The target was ureidoglycolate hydrolase from Gammaproteobacteria.

Target sequence: MPRTLTRRALPIEPLSADSFKPFGDVIEACGNAMTINQGRCHKFNDLTHIQTDAEGEVAIHIYHTQAIQKPYCIDLLERHPMGSQAFMPLEKQPFLIVVAPDNNQEPDFNNIRCFATDGSQGINYYPGTWHHPLLSMGSGISYLVIDRKGPGQNCDEVLIPEHLSLTVGAQL

Starting minibinder sequence: NRLEVLKSMLKSHLGSFSVWLSKFGASSVADLDVSGLSESDARNLQRYLKITKWLVEEIEKEEKKQQ

In silico complex, binder last:
Amino acid sequence: MPRTLTRRALPIEPLSADSFKPFGDVIEACGNAMTINQGRCHKFNDLTHIQTDAEGEVAIHIYHTQAIQKPYCIDLLERHPMGSQAFMPLEKQPFLIVVAPDNNQEPDFNNIRCFATDGSQGINYYPGTWHHPLLSMGSGISYLVIDRKGPGQNCDEVLIPEHLSLTVGAQL
Amino acid sequence: NRLEVLKSMLKSHLGSFSVWLSKFGASSVADLDVSGLSESDARNLQRYLKITKWLVEEIEKEEKKQQ
Repeated sequence: MPRTLTRRALPIEPLSADSFKPFGDVIEACGNAMTINQGRCHKFNDLTHIQTDAEGEVAIHIYHTQAIQKPYCIDLLERHPMGSQAFMPLEKQPFLIVVAPDNNQEPDFNNIRCFATDGSQGINYYPGTWHHPLLSMGSGISYLVIDRKGPGQNCDEVLIPEHLSLTVGAQL
Repeated sequence: NRLEVLKSMLKSHLGSFSVWLSKFGASSVADLDVSGLSESDARNLQRYLKITKWLVEEIEKEEKKQQ
């Protein structure tokens, strides 16, 4: 029997290191800093660590993205089990981060979360974190991306069941 | 349409902000005693305010485009 699906808007919460901790690290110039170079530099060290397996190499990419212009349906999640994936915005523009905890090798669809940042923060997903591609809220964002390059299956994708009807920017 | 998207995002964000404020017995920012916040809580407050401000400003810009 078909049921009319009701769109469900994801709550949007601010990105912080504490709230993002199950999913990855937040890259930002805040908190404790070391003063080095005779006072000319403040170093915010140990923000994250790039991870790869024994056969992987660290690679750097630039992603160019477009801003969302209409309600967006979250239709899939992906993960990279063999290494971390860091994104540092190259412009200060707001974007959304959609993640889910793992539940026995599948996304925990009951606990999908959406975070927003003003673009002063980057992130580094831990290996295996279920995530959606980043969603630009502003005029579009370029990112410095750092992840694993190497042999093996490093991208698992799972479609979100249509009946969950999870959205960003849609009215209820 | 982008205006509806921005307004929906603001609603979702303000919902999250309201839940966060309730942890301190506040129903709005005006009710919050900022002098007693820890450094971490003060930083979180600023994050909520920055995203709110950005969304309001983008809505205003989008409304002007439609005039």

All structures and binding changes here come from a computer model's assessment of each variant's interface, and none was measured.

The first candidate carried p.Ser12Arg in the binder's first helix, and its predicted binding was weaker than that of the starting design. Ser12 had rested against the target's Ile12, whereas the arginine variant could not be placed on the target with confidence. A long, charged side chain may have been hard to accommodate beside that hydrophobic loop residue. The starting design remained the parent sequence.

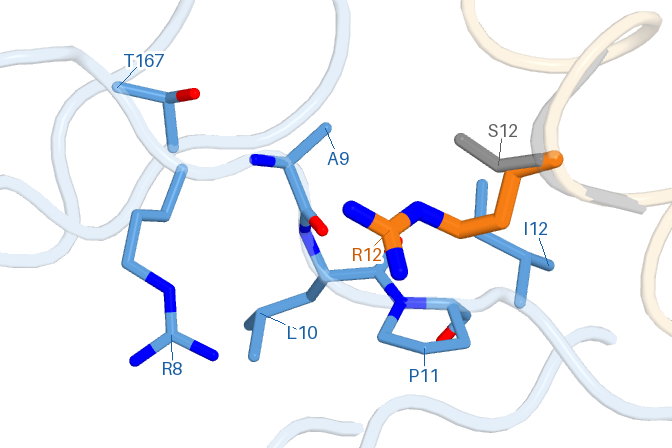
The p.Ser12Arg variant overlaid on the parent's pose, with the old side chain in gray, the new one in orange and target residues, including Leu10, Pro11 and Ile12, in blue. These views use one predicted model apiece and draw its polar contacts as dashes; the description keeps to bonds found in a majority of the models.

Combining p.Ser12Met with p.Arg43Phe weakened predicted binding. In the parent, Ser12 touched the target's Ile12, and Arg43, in the second helix, lay against the target's Cys30. Both replacements added hydrophobic surface, but no reliable complex emerged, and the effects of the two mutations could not be separated.

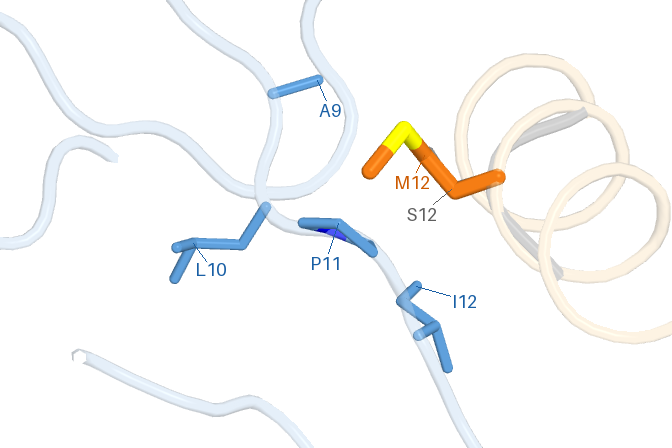
The p.Ser12Met mutation superimposed on the parent's pose, beside target Leu10, Pro11 and Ile12.

With p.Val5Asn, in the first helix, predicted binding was weaker. Valine had sat against the target's Lys70 and Pro71, and the variant's position was too uncertain to assign new contacts. A proline ring and the aliphatic part of a lysine suit a nonpolar neighbor, so an amide may have paid for shedding water without finding a hydrogen-bond partner.

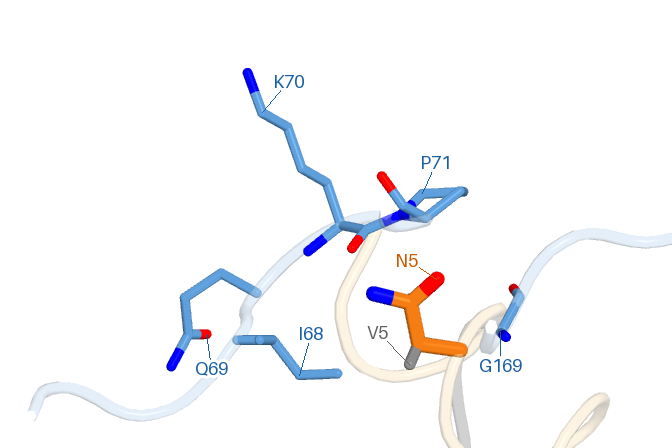
The p.Val5Asn variant laid over the parent's pose, near target Ile68, Lys70 and Pro71.

The next candidate paired p.Arg2Gln with p.Ser16Lys and was predicted to bind more weakly. Both original residues engaged the target's main chain: Arg2 hydrogen-bonded to it at Ile68 and Met137, and Ser16 did so at Ile12 while also touching Glu13. The variant had no dependable docking arrangement, so either mutation, or both, could have been responsible.

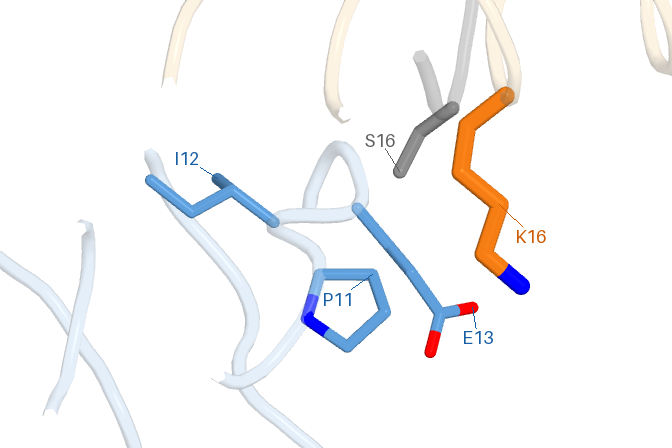
A close-up of p.Ser16Lys with target Pro11, Ile12 and Glu13.

Predicted binding fell with p.Arg2His. Arginine had bridged two target loops through the backbones of Ile68 and Met137, while its own main chain bonded to that of target Gln69. Histidine is shorter and has fewer hydrogen-bond donors, so it plausibly could not span the same gap, although the modelled complex was too uncertain to show this.

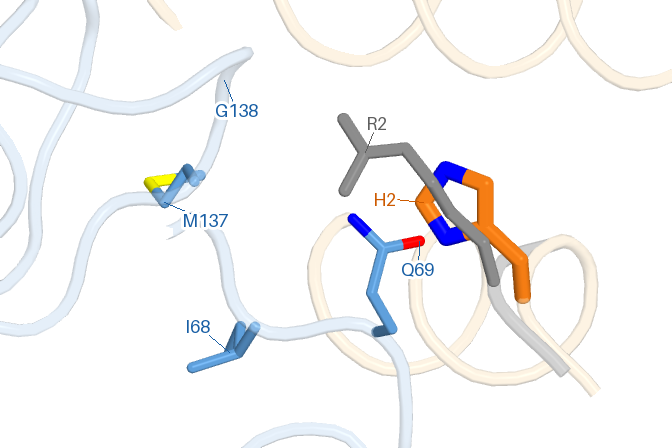
The p.Arg2His variant placed on the parent's pose, with target Ile68, Gln69 and Met137.

In the second helix, p.Tyr48Asn gave weaker predicted binding. The tyrosine had leaned on the target's Pro14, and the asparagine variant found no convincing placement. Aromatic rings pair well with the face of a proline, and a small polar amide probably could not supply a comparable surface.

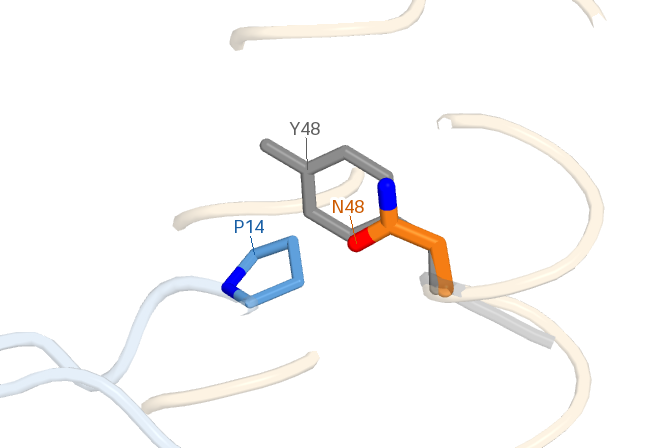
The p.Tyr48Asn variant overlaid on the parent's pose, next to target Pro14.

On its own, p.Arg2Gln weakened predicted binding, so this half of the earlier pair was unfavorable even without the lysine. No trustworthy contacts could be read from the variant. Glutamine can donate hydrogen bonds, but it lacks the reach and the broad guanidinium group that presumably let arginine engage the target's Ile68 and Met137 together.

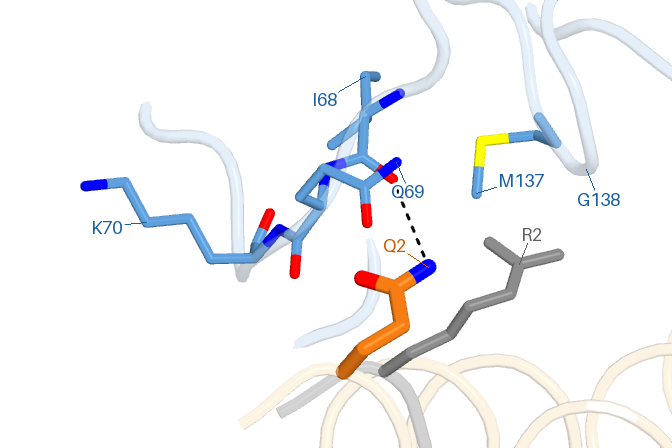
A view of p.Arg2Gln among target Ile68, Gln69, Met137 and Gly138.

The candidate with p.Ser16Thr was predicted to bind more weakly than the parent sequence, which was still the starting design. Serine had hydrogen-bonded to the backbone of target Ile12 and touched Glu13. Threonine keeps the hydroxyl and adds only a methyl group, yet the variant could not be docked reliably. The contacts did not explain this result.

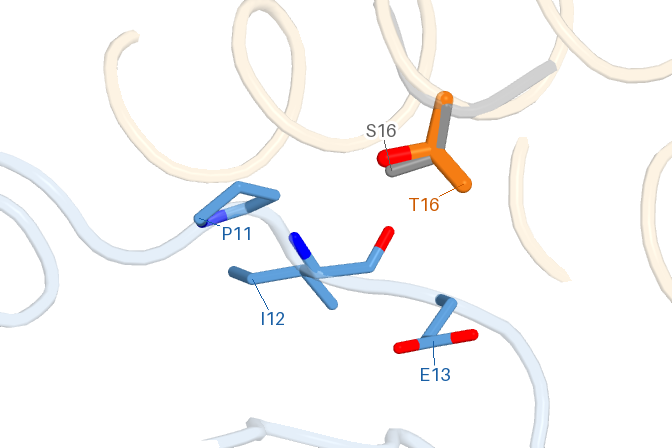
The p.Ser16Thr variant superimposed on the parent's pose, near target Pro11, Ile12 and Glu13.

With p.His13Phe, in the first helix, predicted binding became far stronger. Histidine had only grazed the target's Ile12, whereas phenylalanine lay along Ile12, Glu13 and Pro14. The larger, nonpolar ring probably covered the isoleucine and proline surfaces better than a polar imidazole could.

Elsewhere, binder Ser8 picked up a contact with target Ala170, while binder Met9 and Ser16 lost theirs with target Ile68 and Glu13, respectively. This candidate became the parent sequence.

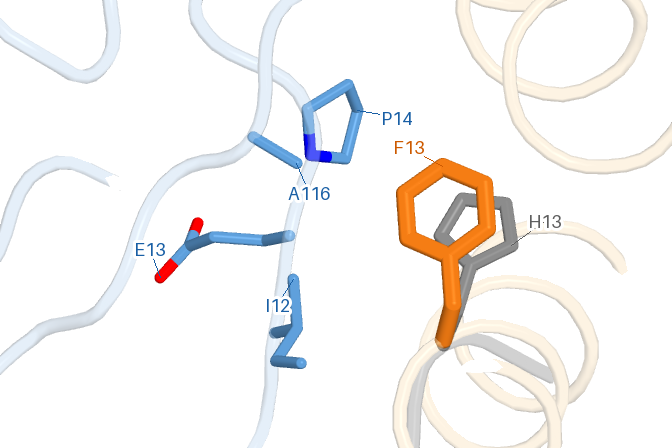
A close-up of p.His13Phe with target Ile12, Glu13, Pro14 and Ala116.

Together, p.Ser12Asp and p.Phe13His made predicted binding far weaker, and the binder no longer had a well-defined position. The pair removed the phenyl ring that had covered target Ile12 through Pro14 and put a negative charge where serine had touched that isoleucine. Given the preceding result, the return to histidine could have accounted for much of the drop, leaving aspartate's own effect unknown. The parent kept Phe13.

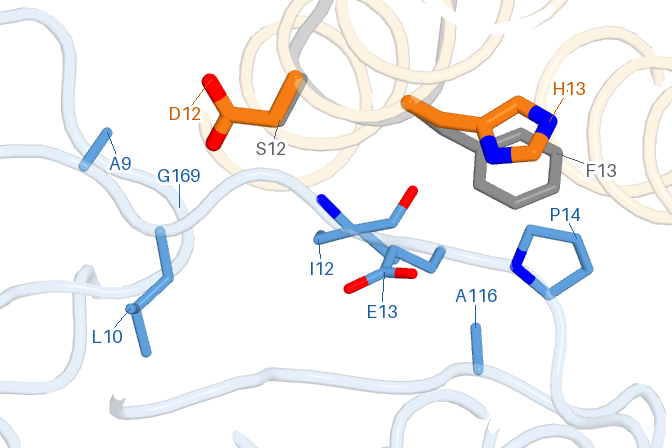
The p.Ser12Asp and p.Phe13His mutations, shown with target Leu10, Ile12, Glu13 and Pro14.

Next came p.Ser12Asn, which strengthened predicted binding. Serine had simply rested against target Ile12. Asparagine kept that contact, added one with Pro11 and hydrogen-bonded to the target's backbone at Leu10 and Ile12. Its short side chain carries both a donor and an acceptor, which likely suited this exposed main chain. The earlier replacements at this position had all been paired with His13, so they were not direct comparisons.

Binder Met9 also gained contacts with target Leu96 and Gly169, and binder Arg2 with target Gly138, while binder Ser8 and Arg47 eased away from target Ala170 and Pro14. Asn12 was carried forward alongside Phe13.

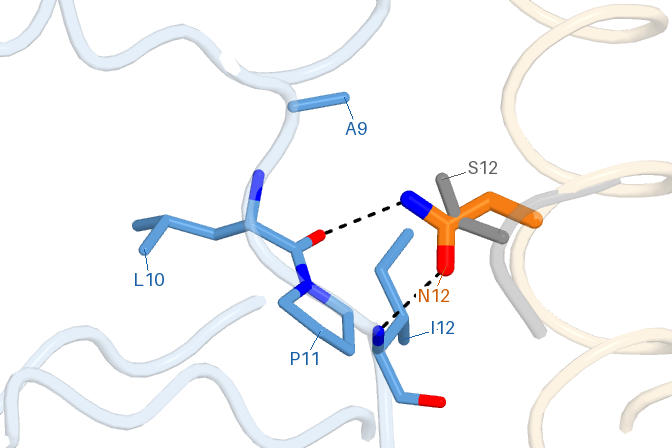
A view of p.Ser12Asn beside target Ala9, Leu10, Pro11 and Ile12.

Against this new parent, p.Phe13Val lowered predicted binding. Phenylalanine had reached both Ile12 and Pro14 on the target, but valine reached only Ile12. Hydrogen bonds from binder Ser8 to target Ala170 and from binder Lys50 to target Ser120 also disappeared, despite some new contacts elsewhere. Hydrophobicity alone seemed insufficient here, with the ring's reach toward the proline probably mattering too.

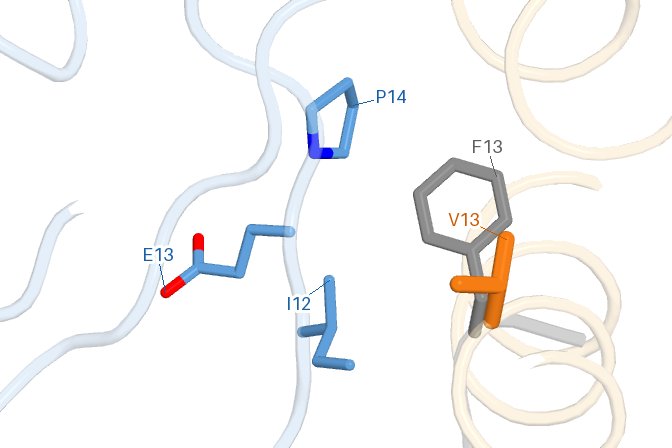
The p.Phe13Val mutation with target Ile12, Glu13 and Pro14.

Predicted binding was essentially unchanged by p.Arg43Lys. Arginine had lain against the target's Cys30, which lysine only brushed. Binder Arg47 regained its contact with target Pro14, and binder Lys50 lost its hydrogen bond to target Ser120. Close contact with Cys30 therefore appeared to contribute little, and the parent sequence retained arginine.

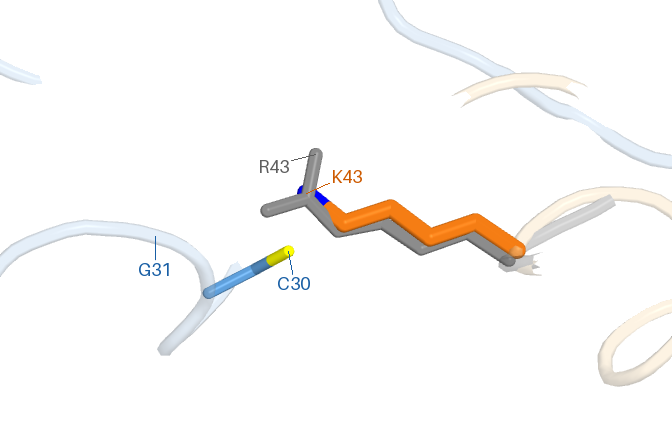
A close-up of p.Arg43Lys near target Cys30 and Gly31.

A candidate combining p.Ser16Thr and p.Leu49Gln had stronger predicted binding. Threonine preserved serine's hydrogen bond to the backbone of target Ile12 and also nestled against Ile12 and Glu13. Position 49, in the second helix, made no consistent contact with the target as either leucine or glutamine. Binder Val5 gained contacts with target Gln69 and Gly169, and binder Arg2 a hydrogen bond to target Ile68, while a few other interactions dropped out.

The new contacts made threonine a tempting explanation, but the same mutation had weakened predicted binding in the starting design. Its effect may have depended on Asn12 and Phe13, or Gln49 may have helped indirectly. Neither mutation was isolated in this background, and both entered the parent sequence.

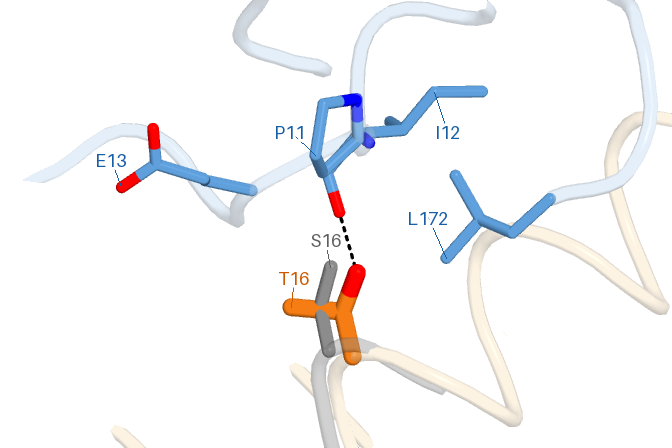
The p.Ser16Thr mutation among target Pro11, Ile12, Glu13 and Leu172.

The second-helix pair p.Lys50Arg and p.Glu58His weakened predicted binding. Lys50 had formed a salt bridge with target Asp118 and a hydrogen bond with Ser120, whereas arginine made only glancing contact with Asp118. Neither residue at position 58 engaged the target consistently. Keeping the positive charge had not preserved lysine's interactions, perhaps because the guanidinium group needed a different geometry, though an effect of His58 could not be excluded.

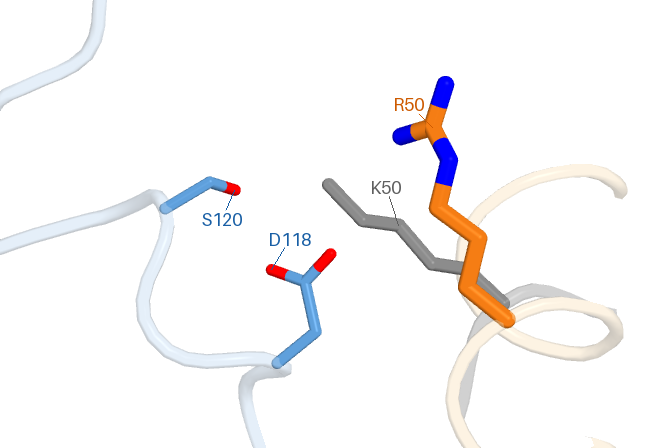
A view of p.Lys50Arg with target Asp118 and Ser120.

Predicted binding dropped sharply with p.Thr16Leu. Leucine still touched the target, at Pro11 and Ile12, but threonine's hydrogen bond to the Ile12 backbone and its contact with Glu13 were gone. Along the same helix, binder Ser8 gained interactions while Val5 and Lys11 lost some. Extra nonpolar bulk was apparently a poor exchange for a hydroxyl that satisfied the target's main chain.

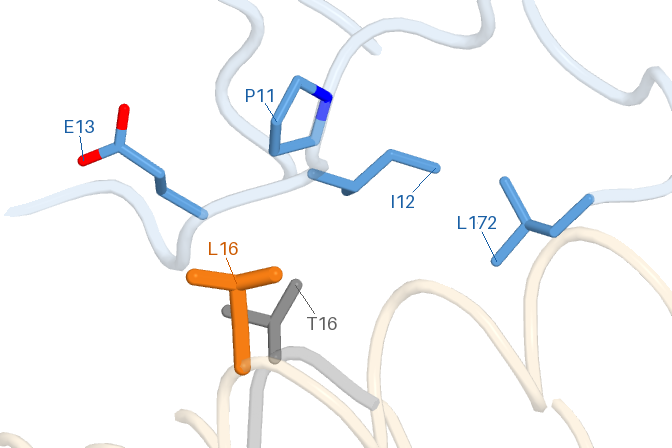
A close-up of p.Thr16Leu beside target Pro11, Ile12, Glu13 and Leu172.

At the same position, p.Thr16Lys gave much weaker predicted binding, with no credible bound arrangement. Although the target's acidic Glu13 had been within threonine's reach, a positive charge brought no evident benefit. Lysine's amino group sits at the end of a long, flexible chain and probably could not reproduce the close hydrogen bond to target Ile12.

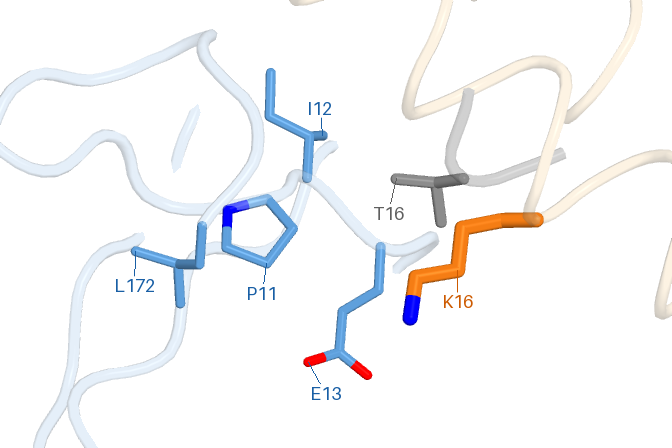
The p.Thr16Lys mutation with target Pro11, Ile12, Glu13 and Leu172.

The p.Ala42Ser candidate left predicted binding about where it had been. Neither alanine nor serine at this second-helix position made lasting contact with the target, so the added hydroxyl presumably had nothing to offer the interface. The mutation was not carried forward.

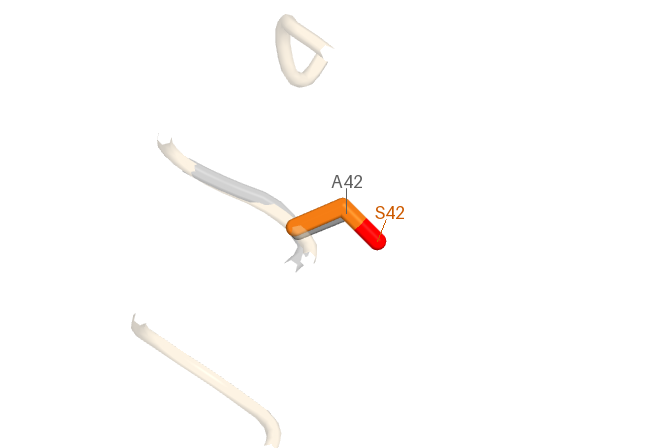
A close-up of p.Ala42Ser, with no target residue near enough to be drawn.

When p.Arg2His was introduced into the current parent sequence, predicted binding weakened. Histidine kept the hydrogen bond to the backbone of target Ile68 and the interactions with Gln69, but lost the bond to Met137. Binder Val5 also lost touch with target Gly169. This supported the earlier inference that arginine's value lay in reaching both target loops at once.

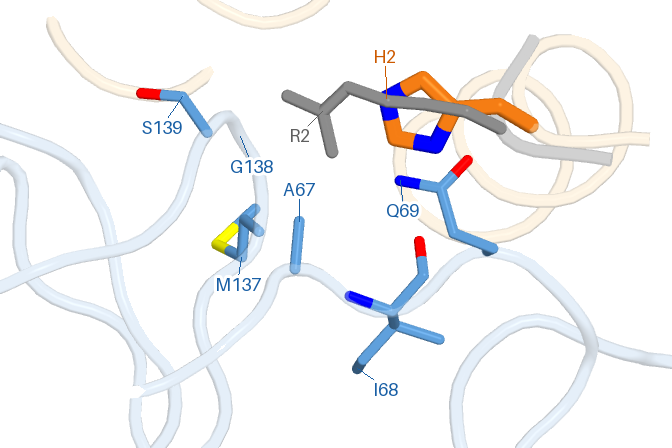
The p.Arg2His mutation among target Ile68, Gln69, Met137 and Gly138.

The best candidate overall carried p.Ser12Asn, p.His13Phe, p.Ser16Thr and p.Leu49Gln. Its predicted binding was far stronger than that of the starting design, and its interface was modelled with confidence.

Final sequence: NRLEVLKSMLKNFLGTFSVWLSKFGASSVADLDVSGLSESDARNLQRYQKITKWLVEEIEKEEKKQQ

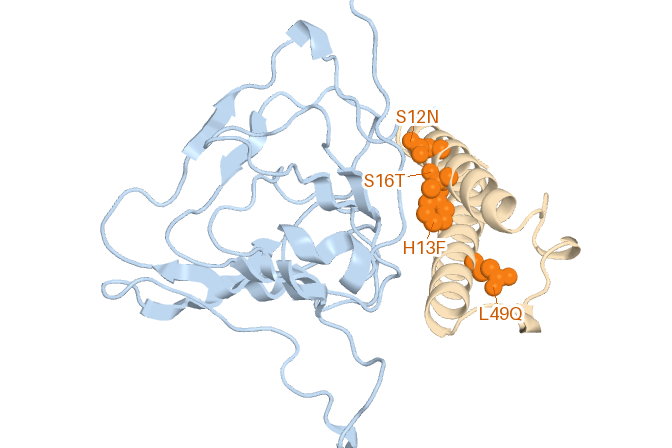
The whole final complex, with the target in pale blue, the binder in pale orange and the side chains that differ from the start as orange spheres.

Taken together, the predictions favored a first helix that matched both the nonpolar surface and the exposed backbone of the target's loop from Leu10 to Pro14. Phenylalanine at binder position 13 gave the largest gain, spanning target Ile12 and Pro14 where histidine and valine fell short. Asparagine at position 12 supplied hydrogen bonds to the backbone, as did a small hydroxyl-bearing residue at position 16, although the choice between serine and threonine depended on the rest of the sequence. Toward the binder's N terminus, the preferred residues were arginine at position 2, bridging target Ile68 and Met137, and nonpolar valine at position 5.

On the second helix, the predictions favored keeping aromatic Tyr48 against target Pro14 and, less certainly, Lys50 beside target Asp118 and Ser120. Binder Met9, Trp54 and Leu55 gathered around target Met137, and binder Ile51 covered target Ala116 through Asp118, but none of these was varied. Conservative changes at binder positions 42 and 43 made little difference.

The predictions argued against leucine or lysine at position 16, shorter substitutes for Arg2, asparagine at positions 5 or 48 and, at least in the starting background, arginine at position 12. They favored hydrogen-bonding groups of suitable reach where the target exposed its backbone, and nonpolar cover over its prolines.